Q: The target is a PF05258 family protein from Leptospira borgpetersenii: MKEDLIPSKKIETSEFNVILSQMGITEDNLRERIFVHTLRNRWKEIVGPVFASHSEIDSIRSNRLRILVSHNAYKQELLFLQNRIIRESVRFVGKGIVRSIEISIGKLTTFYSPVLPETKEKKA

The starting nanobody is: EVQLVESGGGLVQAGGSLRLSCAASGFTIDNDLMTWYRQAPGKEREWVAAIISDGTTAYADSVKGRFTISRDNSKNTVYLQMNSLKPEDTAVYYCNVYRLIGGRFVPRYWGQGTQVTVSS

Modelled complex:
Amino acid sequence: MKEDLIPSKKIETSEFNVILSQMGITEDNLRERIFVHTLRNRWKEIVGPVFASHSEIDSIRSNRLRILVSHNAYKQELLFLQNRIIRESVRFVGKGIVRSIEISIGKLTTFYSPVLPETKEKKA
Amino acid sequence: EVQLVESGGGLVQAGGSLRLSCAASGFTIDNDLMTWYRQAPGKEREWVAAIISDGTTAYADSVKGRFTISRDNSKNTVYLQMNSLKPEDTAVYYCNVYRLIGGRFVPRYWGQGTQVTVSS
């Protein structure tokens, strides 16, 4: 079978840098956005349906997966699952991208929930 | 097997519109940077537009305001809506996917290209 690339001029570093400049982001920022999006799409698969409906990925920063949960009980449960979350993330984003998790309690958003939209109210 | 297939090119008068499609098969476009490039006869290839998996877009200055890149994940397809076309937009248009593999962006797959010809 043929190589995956078509016999046209290979993309050079300068062409990629033009894309980054026009997006107004660094290569690291682009990478992190893609990793976050990838993990969000697989979140239910990673943590299961119950935790996915009560949590959402916020960001990846310095190899820490930042997760927002709706209630303190979910924070404690997800911390127990840290090693599983890290192992499962390797399947989707590769080794070394998520080395730990960081969990905050707060109001979930509806637009990337893999299960059902939750109430957007903050807990007091 | 991974493929990208461009379509939607053709001959159009200046001021007209065309919509290009880039249909992907053999992979899901969820975690990629999808791009459009073009190459006119006798010119260097130039980047046109990009969209990342989270929906963020960017455009070359020469096409801003006239071209719109979009994606439809249910059809595994990326589009380039080209409005207010000019003769200088005449080129073969290629889509490309940068795959994020091992923390690096690799320009993994190219399509065959689709010809756009804009007459005055």

A: All structures and binding effects here are predictions rather than measurements, and they may be mistaken.

Q: With each chain numbered sequentially, the first trial changes binder aspartate 32 to asparagine in CDR1 and threonine 56 to leucine in CDR2. What happens?

A: Computed binding goes up, and this design becomes the reference, the best so far, on which the next trial builds. Thr56 hydrogen-bonds to target Arg33, whereas Leu56 lies against target Met23, Ile25 and Arg33. Asn32 gains only a glancing contact with target Ile34. Covering a hydrophobic patch plausibly helps, but neither replacement is tested alone.

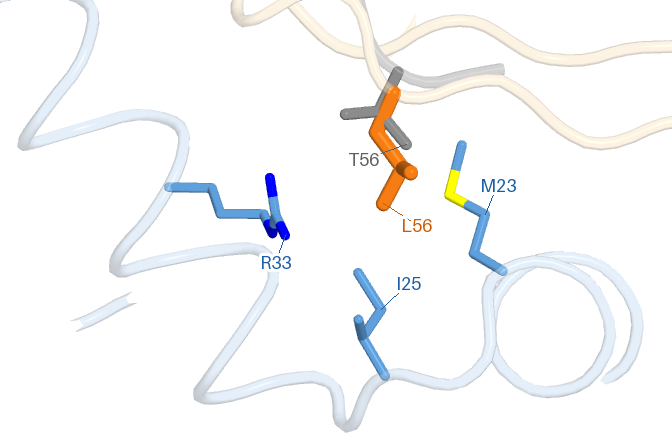
Threonine 56 to leucine, with the old side chain gray, the new one orange, and target Met23, Ile25 and Arg33 blue. These views use one predicted model apiece and draw its polar contacts as dashes; the text counts only contacts that most of the models share.

Q: What about asparagine 31 to glutamate, in CDR1?

A: The modelled interaction is about as strong as before, so the reference stays. Glu31 still touches target Thr38, but trades its hydrogen bond there for a salt bridge with target Arg42. The two effects may cancel.

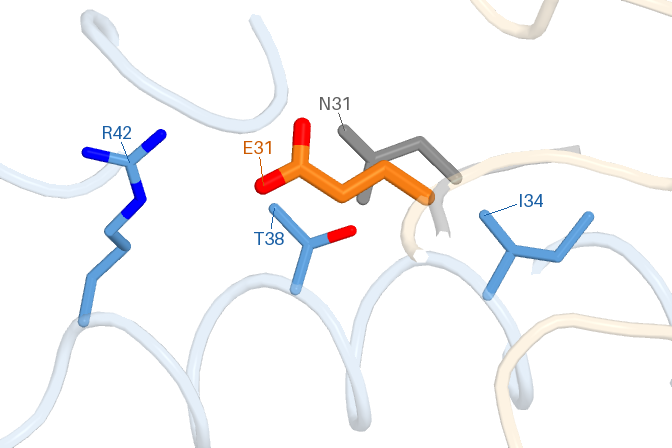
Asparagine 31 to glutamate, with target Ile34, Thr38 and Arg42.

Q: And next door, aspartate 30 to serine?

A: Computed binding holds steady, and Asp30 is kept. Its hydrogen bond to target Asn41 gives way to a faint contact between serine and target His37, which suggests that bond is dispensable.

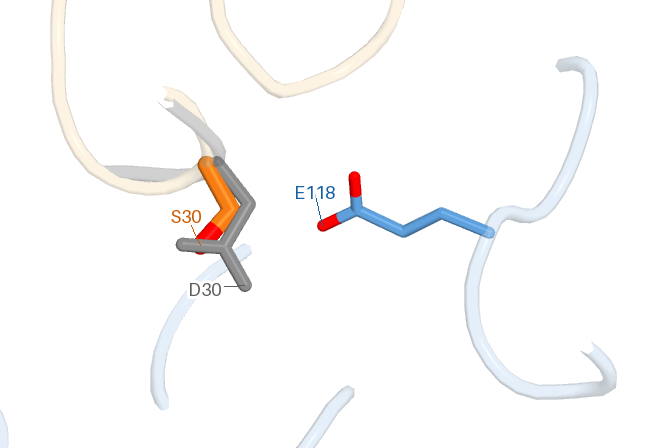
Aspartate 30 to serine, with the old binder laid onto the new pose and target Glu118 drawn.

Q: How does tyrosine 59 to asparagine in CDR2 fare together with tyrosine 98 to glycine in CDR3?

A: This is expected to be a much weaker binder, and both replacements are dropped. In the reference, Tyr98 rests on target Ile11 and Phe16, while Tyr59 only grazes target Gln22. Losing the ring at 98 is the likelier cause, but the variant cannot be placed reliably on the target, so its contacts are unknown.

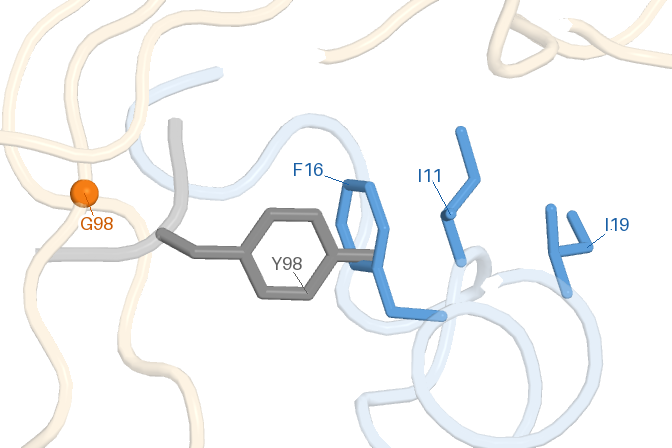
Tyrosine 98 to glycine, with target Ile11, Phe16 and Ile19.

Q: What does isoleucine 52 to threonine do in CDR2?

A: It leaves computed binding about level and is not adopted. Threonine keeps the contacts with target Met23 and Leu30 but loses Arg33. Its methyl group may preserve enough of the nonpolar packing.

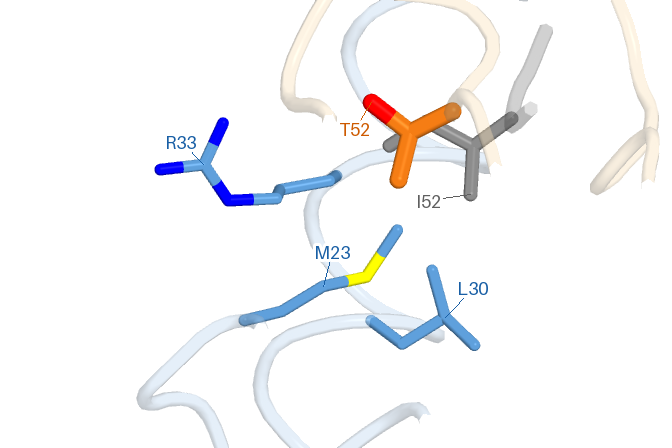
Isoleucine 52 to threonine, with target Met23, Leu30 and Arg33.

Q: The next trial pairs leucine 56 to proline with leucine 100 to glutamate, the latter in CDR3. What is the result?

A: The pair is predicted to destabilize the complex, so both leucines stay. Pro56 no longer reaches target Ile25. Glu100 forms a salt bridge with target Arg31, but leaves target Phe35 and sits near the like charge of target Glu27. The binder also shifts, breaking the salt bridge from its framework Arg45 to target Glu15. Either replacement could be responsible.

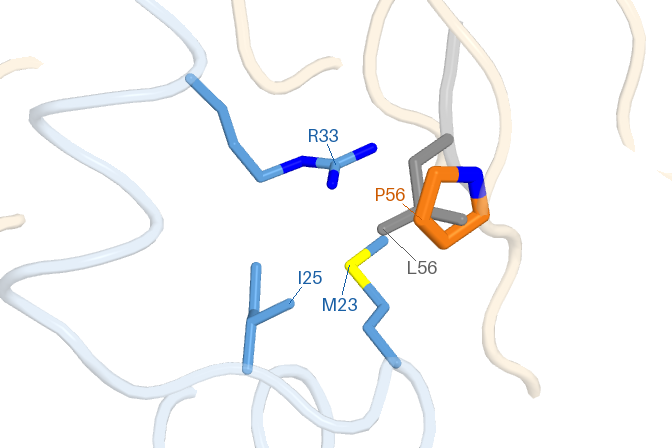
Leucine 56 to proline, with target Met23, Ile25 and Arg33.

Q: What comes of serine 53 to glycine, in CDR2?

A: The modelled interaction gets stronger, and Gly53 joins the reference. Glycine gives up serine's packing against target His37 but keeps the backbone hydrogen bond to it. Binder Asp30 now touches and hydrogen-bonds to that histidine, and binder Ile52 exchanges target Met23 for Ile34. Removing the side chain may let the loops settle more closely around the histidine.

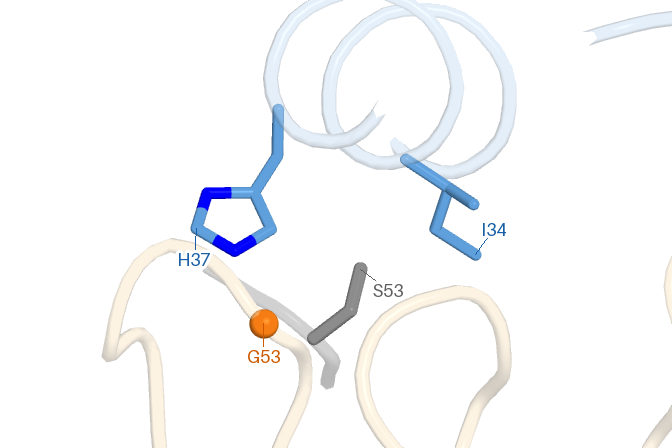
Serine 53 to glycine, with target Ile34 and His37.

Q: And threonine 35 to isoleucine in CDR1, with phenylalanine 105 to alanine in CDR3?

A: Computed binding goes down sharply, and the reference stands. Phe105 nestles among target Phe16, Glu27, Leu30, Arg31 and Ile34, whereas alanine makes no lasting contact. Ile35 sits more fully against target Ile19 than threonine does. The missing ring probably explains the drop, though this trial cannot separate the two replacements.

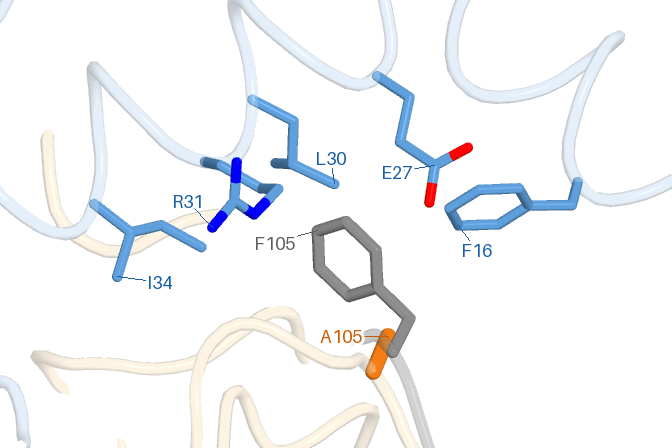
Phenylalanine 105 to alanine, with target Phe16, Glu27, Leu30, Arg31 and Ile34.

Q: What about tyrosine 98 to glutamate with phenylalanine 105 to leucine?

A: The modelled interaction gets far weaker, and neither is kept. No dependable structure of this complex emerges. In the reference, both rings meet target Phe16, and Tyr98 also covers target Ile11 and Ile19. A charge and a smaller side chain presumably suit that oily surface poorly, but their shares in the loss are unknown.

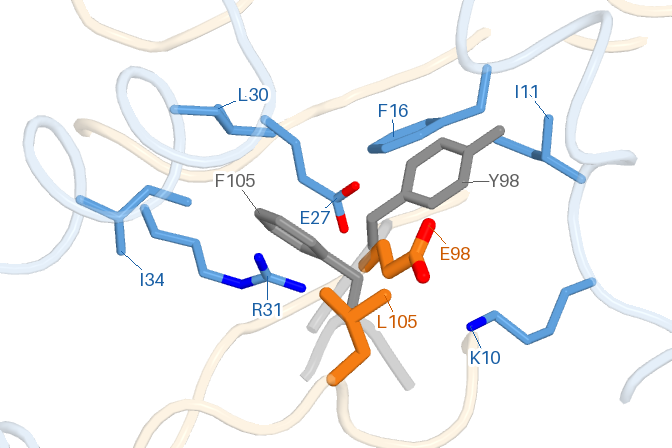
Tyrosine 98 to glutamate and phenylalanine 105 to leucine, with target residues including Ile11, Phe16, Leu30 and Ile34.

Q: How does leucine 100 to valine compare?

A: Computed binding is essentially unchanged, so Leu100 remains. Leucine touches target Arg31, Ile34 and Phe35, while the shorter valine, in a shifted pose, retains only the phenylalanine. The salt bridge from binder Arg45 to target Glu15 also goes, though new contacts between binder Trp47 and that glutamate may compensate.

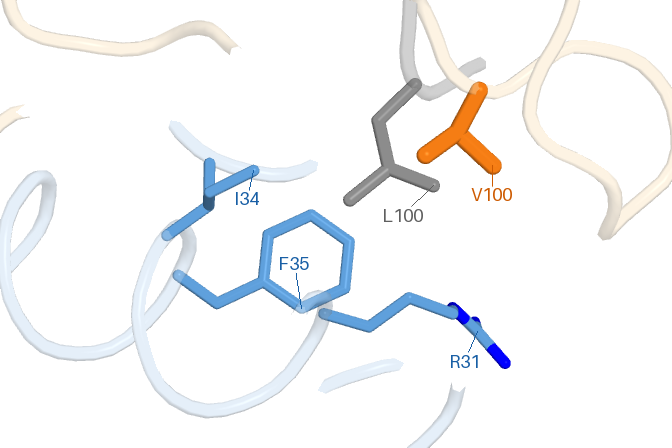
Leucine 100 to valine, with target Arg31, Ile34 and Phe35.

Q: And glycine 53 to leucine?

A: That is expected to be a weaker binder, and Gly53 stays. Leucine leans on target Arg33 and His37, but the backbone hydrogen bond to the histidine disappears. Since glycine also outperforms serine, bulk here seems to hinder a close approach.

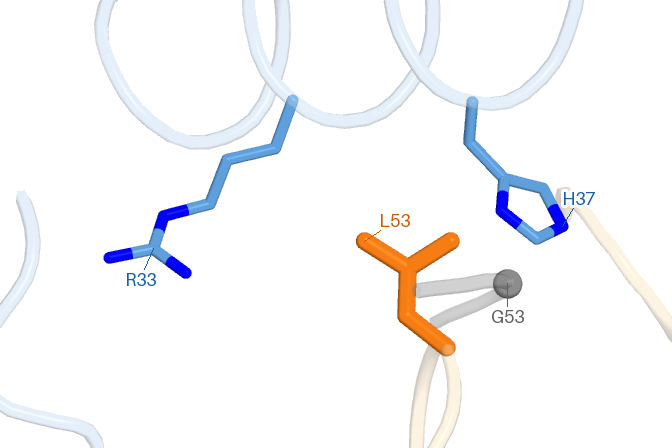
Glycine 53 to leucine, with target Arg33 and His37.

Q: What happens with aspartate 54 to phenylalanine, also in CDR2?

A: It is predicted to destabilize the complex greatly and is discarded. The ring touches target Arg33, Ile34 and His37, but cannot reproduce aspartate's salt bridge to the arginine. The binder moves, and its Asp30 loses hydrogen bonds to target His37 and Asn41. Added packing apparently does not repay those polar losses.

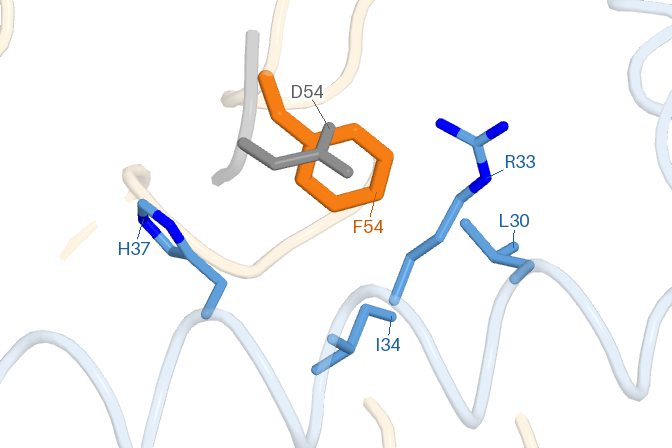
Aspartate 54 to phenylalanine, with target Leu30, Arg33, Ile34 and His37.

Q: Within CDR3, what about tyrosine 98 to leucine with glycine 103 to arginine?

A: Computed binding stays about the same, and the reference is retained. Leu98 holds on to target Ile11 and Phe16, though not Ile19. Arg103 keeps the backbone hydrogen bond to target Arg31 and adds packing there. A sizeable hydrophobic residue may suffice at 98, unless Arg103 is masking a cost.

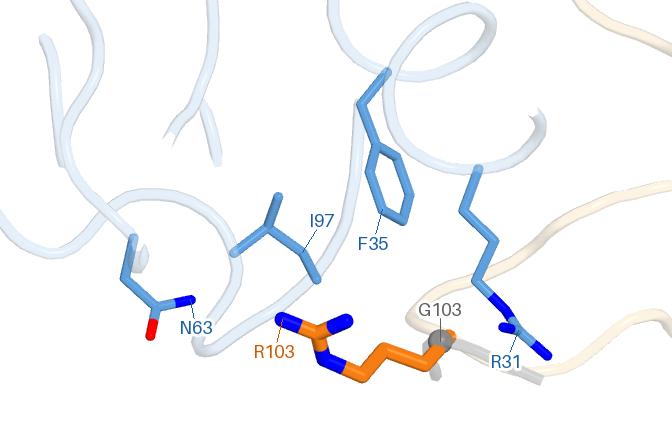
Glycine 103 to arginine, with target residues including Arg31 and Phe35.

Q: What does tyrosine 59 to asparagine do alone?

A: The modelled interaction is neither stronger nor weaker, so Tyr59 stays. Either residue merely brushes target Gln22. This points to glycine at 98 as the cause of the earlier paired loss.

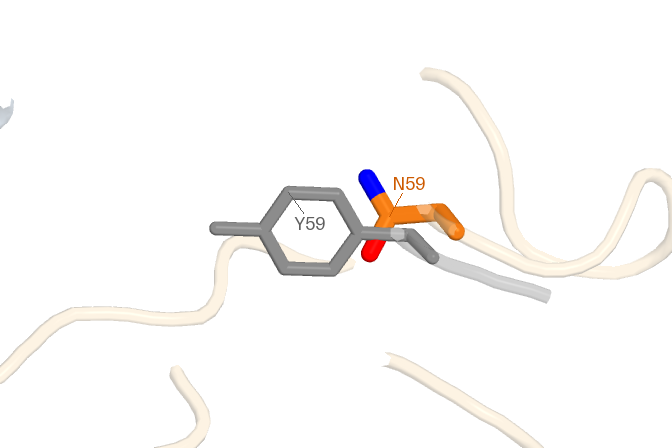
Tyrosine 59 to asparagine, with no target residue close enough to draw.

Q: And asparagine 31 to isoleucine with aspartate 54 to alanine?

A: Computed binding goes down steeply, and neither is carried forward. Ile31 touches target Thr38 without the hydrogen bond, Ala54 loses the salt bridge to target Arg33, and the pose changes. That fits a need for Asp54, although Ile31 may contribute.

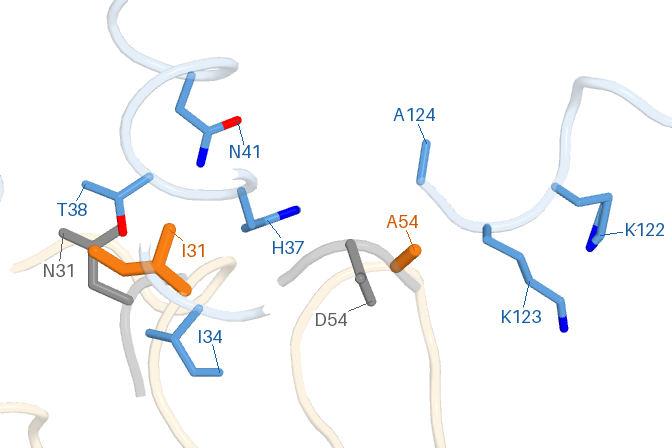
Asparagine 31 to isoleucine and aspartate 54 to alanine, with target residues including Ile34, His37, Thr38 and Asn41.

Q: How does tyrosine 109 to arginine, in CDR3, fare?

A: It is expected to bind about equally well and is not adopted. The binder shifts, but neither side chain steadily engages the target, which probably explains the tie.

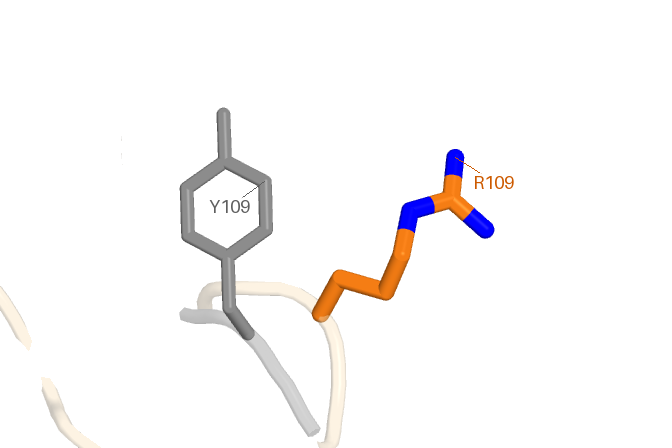
Tyrosine 109 to arginine, with the old binder laid onto the new pose and no target residue near enough to draw.

Q: And beside it, arginine 108 to glutamate?

A: This replacement is predicted to stabilize the complex, and it enters the reference. Arg108 lies against target Ile11, whereas Glu108 just reaches target Lys9 and Lys10. Such light contacts hardly explain the gain, but a negative charge plausibly suits those lysines better than a positive one.

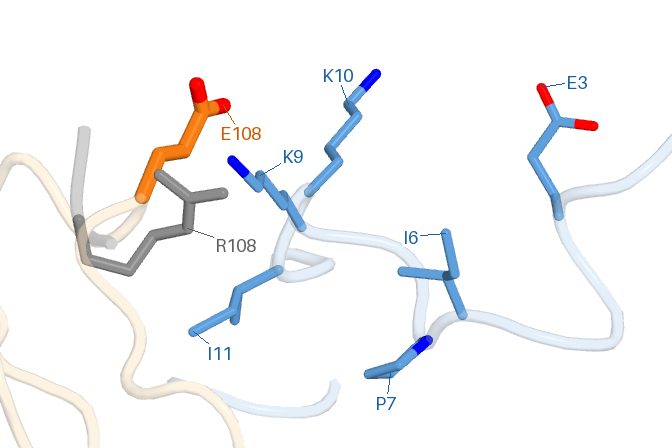
Arginine 108 to glutamate, with target residues including Lys9, Lys10 and Ile11.

Q: What about tyrosine 98 to glutamine?

A: The modelled interaction gets much weaker, so Tyr98 stays. Glutamine still touches target Ile11 but loses Phe16 and Ile19. The tolerated leucine keeps target Phe16, suggesting that nonpolar cover of that ring is what matters.

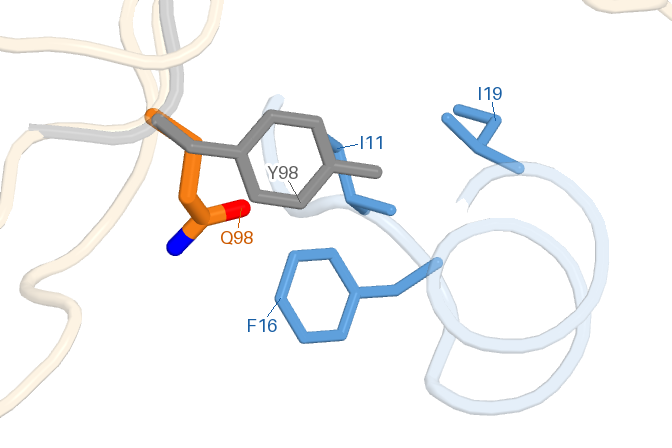
Tyrosine 98 to glutamine, with target Ile11, Phe16 and Ile19.

Q: Which design is best overall?

A: It combines aspartate 32 to asparagine, threonine 56 to leucine, serine 53 to glycine and arginine 108 to glutamate. It is expected to be a much stronger binder than the start, and its interface is predicted with confidence.

Its sequence is: EVQLVESGGGLVQAGGSLRLSCAASGFTIDNNLMTWYRQAPGKEREWVAAIIGDGLTAYADSVKGRFTISRDNSKNTVYLQMNSLKPEDTAVYYCNVYRLIGGRFVPEYWGQGTQVTVSS

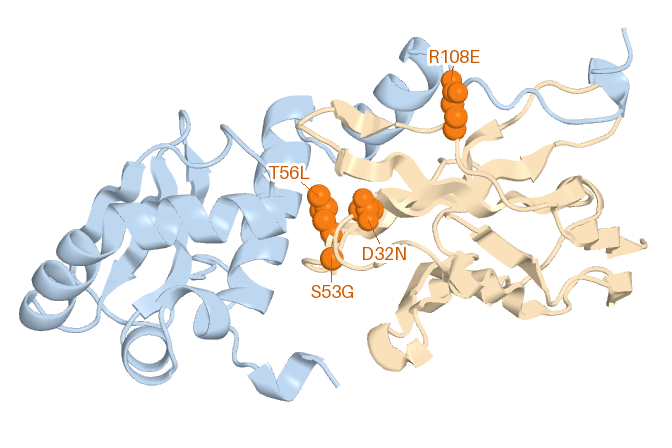
The whole final complex, with the target pale blue, the binder pale orange and side chains that differ from the start as orange spheres.

Q: What does this target want from a binder?

A: The predictions favor large hydrophobic side chains in CDR3: Tyr98 over target Ile11, Phe16 and Ile19, and Phe105 among target Phe16, Leu30 and Ile34, though the evidence for 105 comes only from paired replacements. Leucine or valine serves at 100, and glutamate is preferred to arginine at 108, near the target's lysines.

In CDR2, they favor glycine at 53 beside target His37, aspartate at 54 to pair with target Arg33, and probably leucine at 56 over target Met23 and Ile25. Binder positions 30, 31, 52, 59 and 109 each tolerate the single replacement tried.

They argue against bulk at 53, removing the charge at 54, tiny or strongly polar residues at 98, and probably shrinking 105.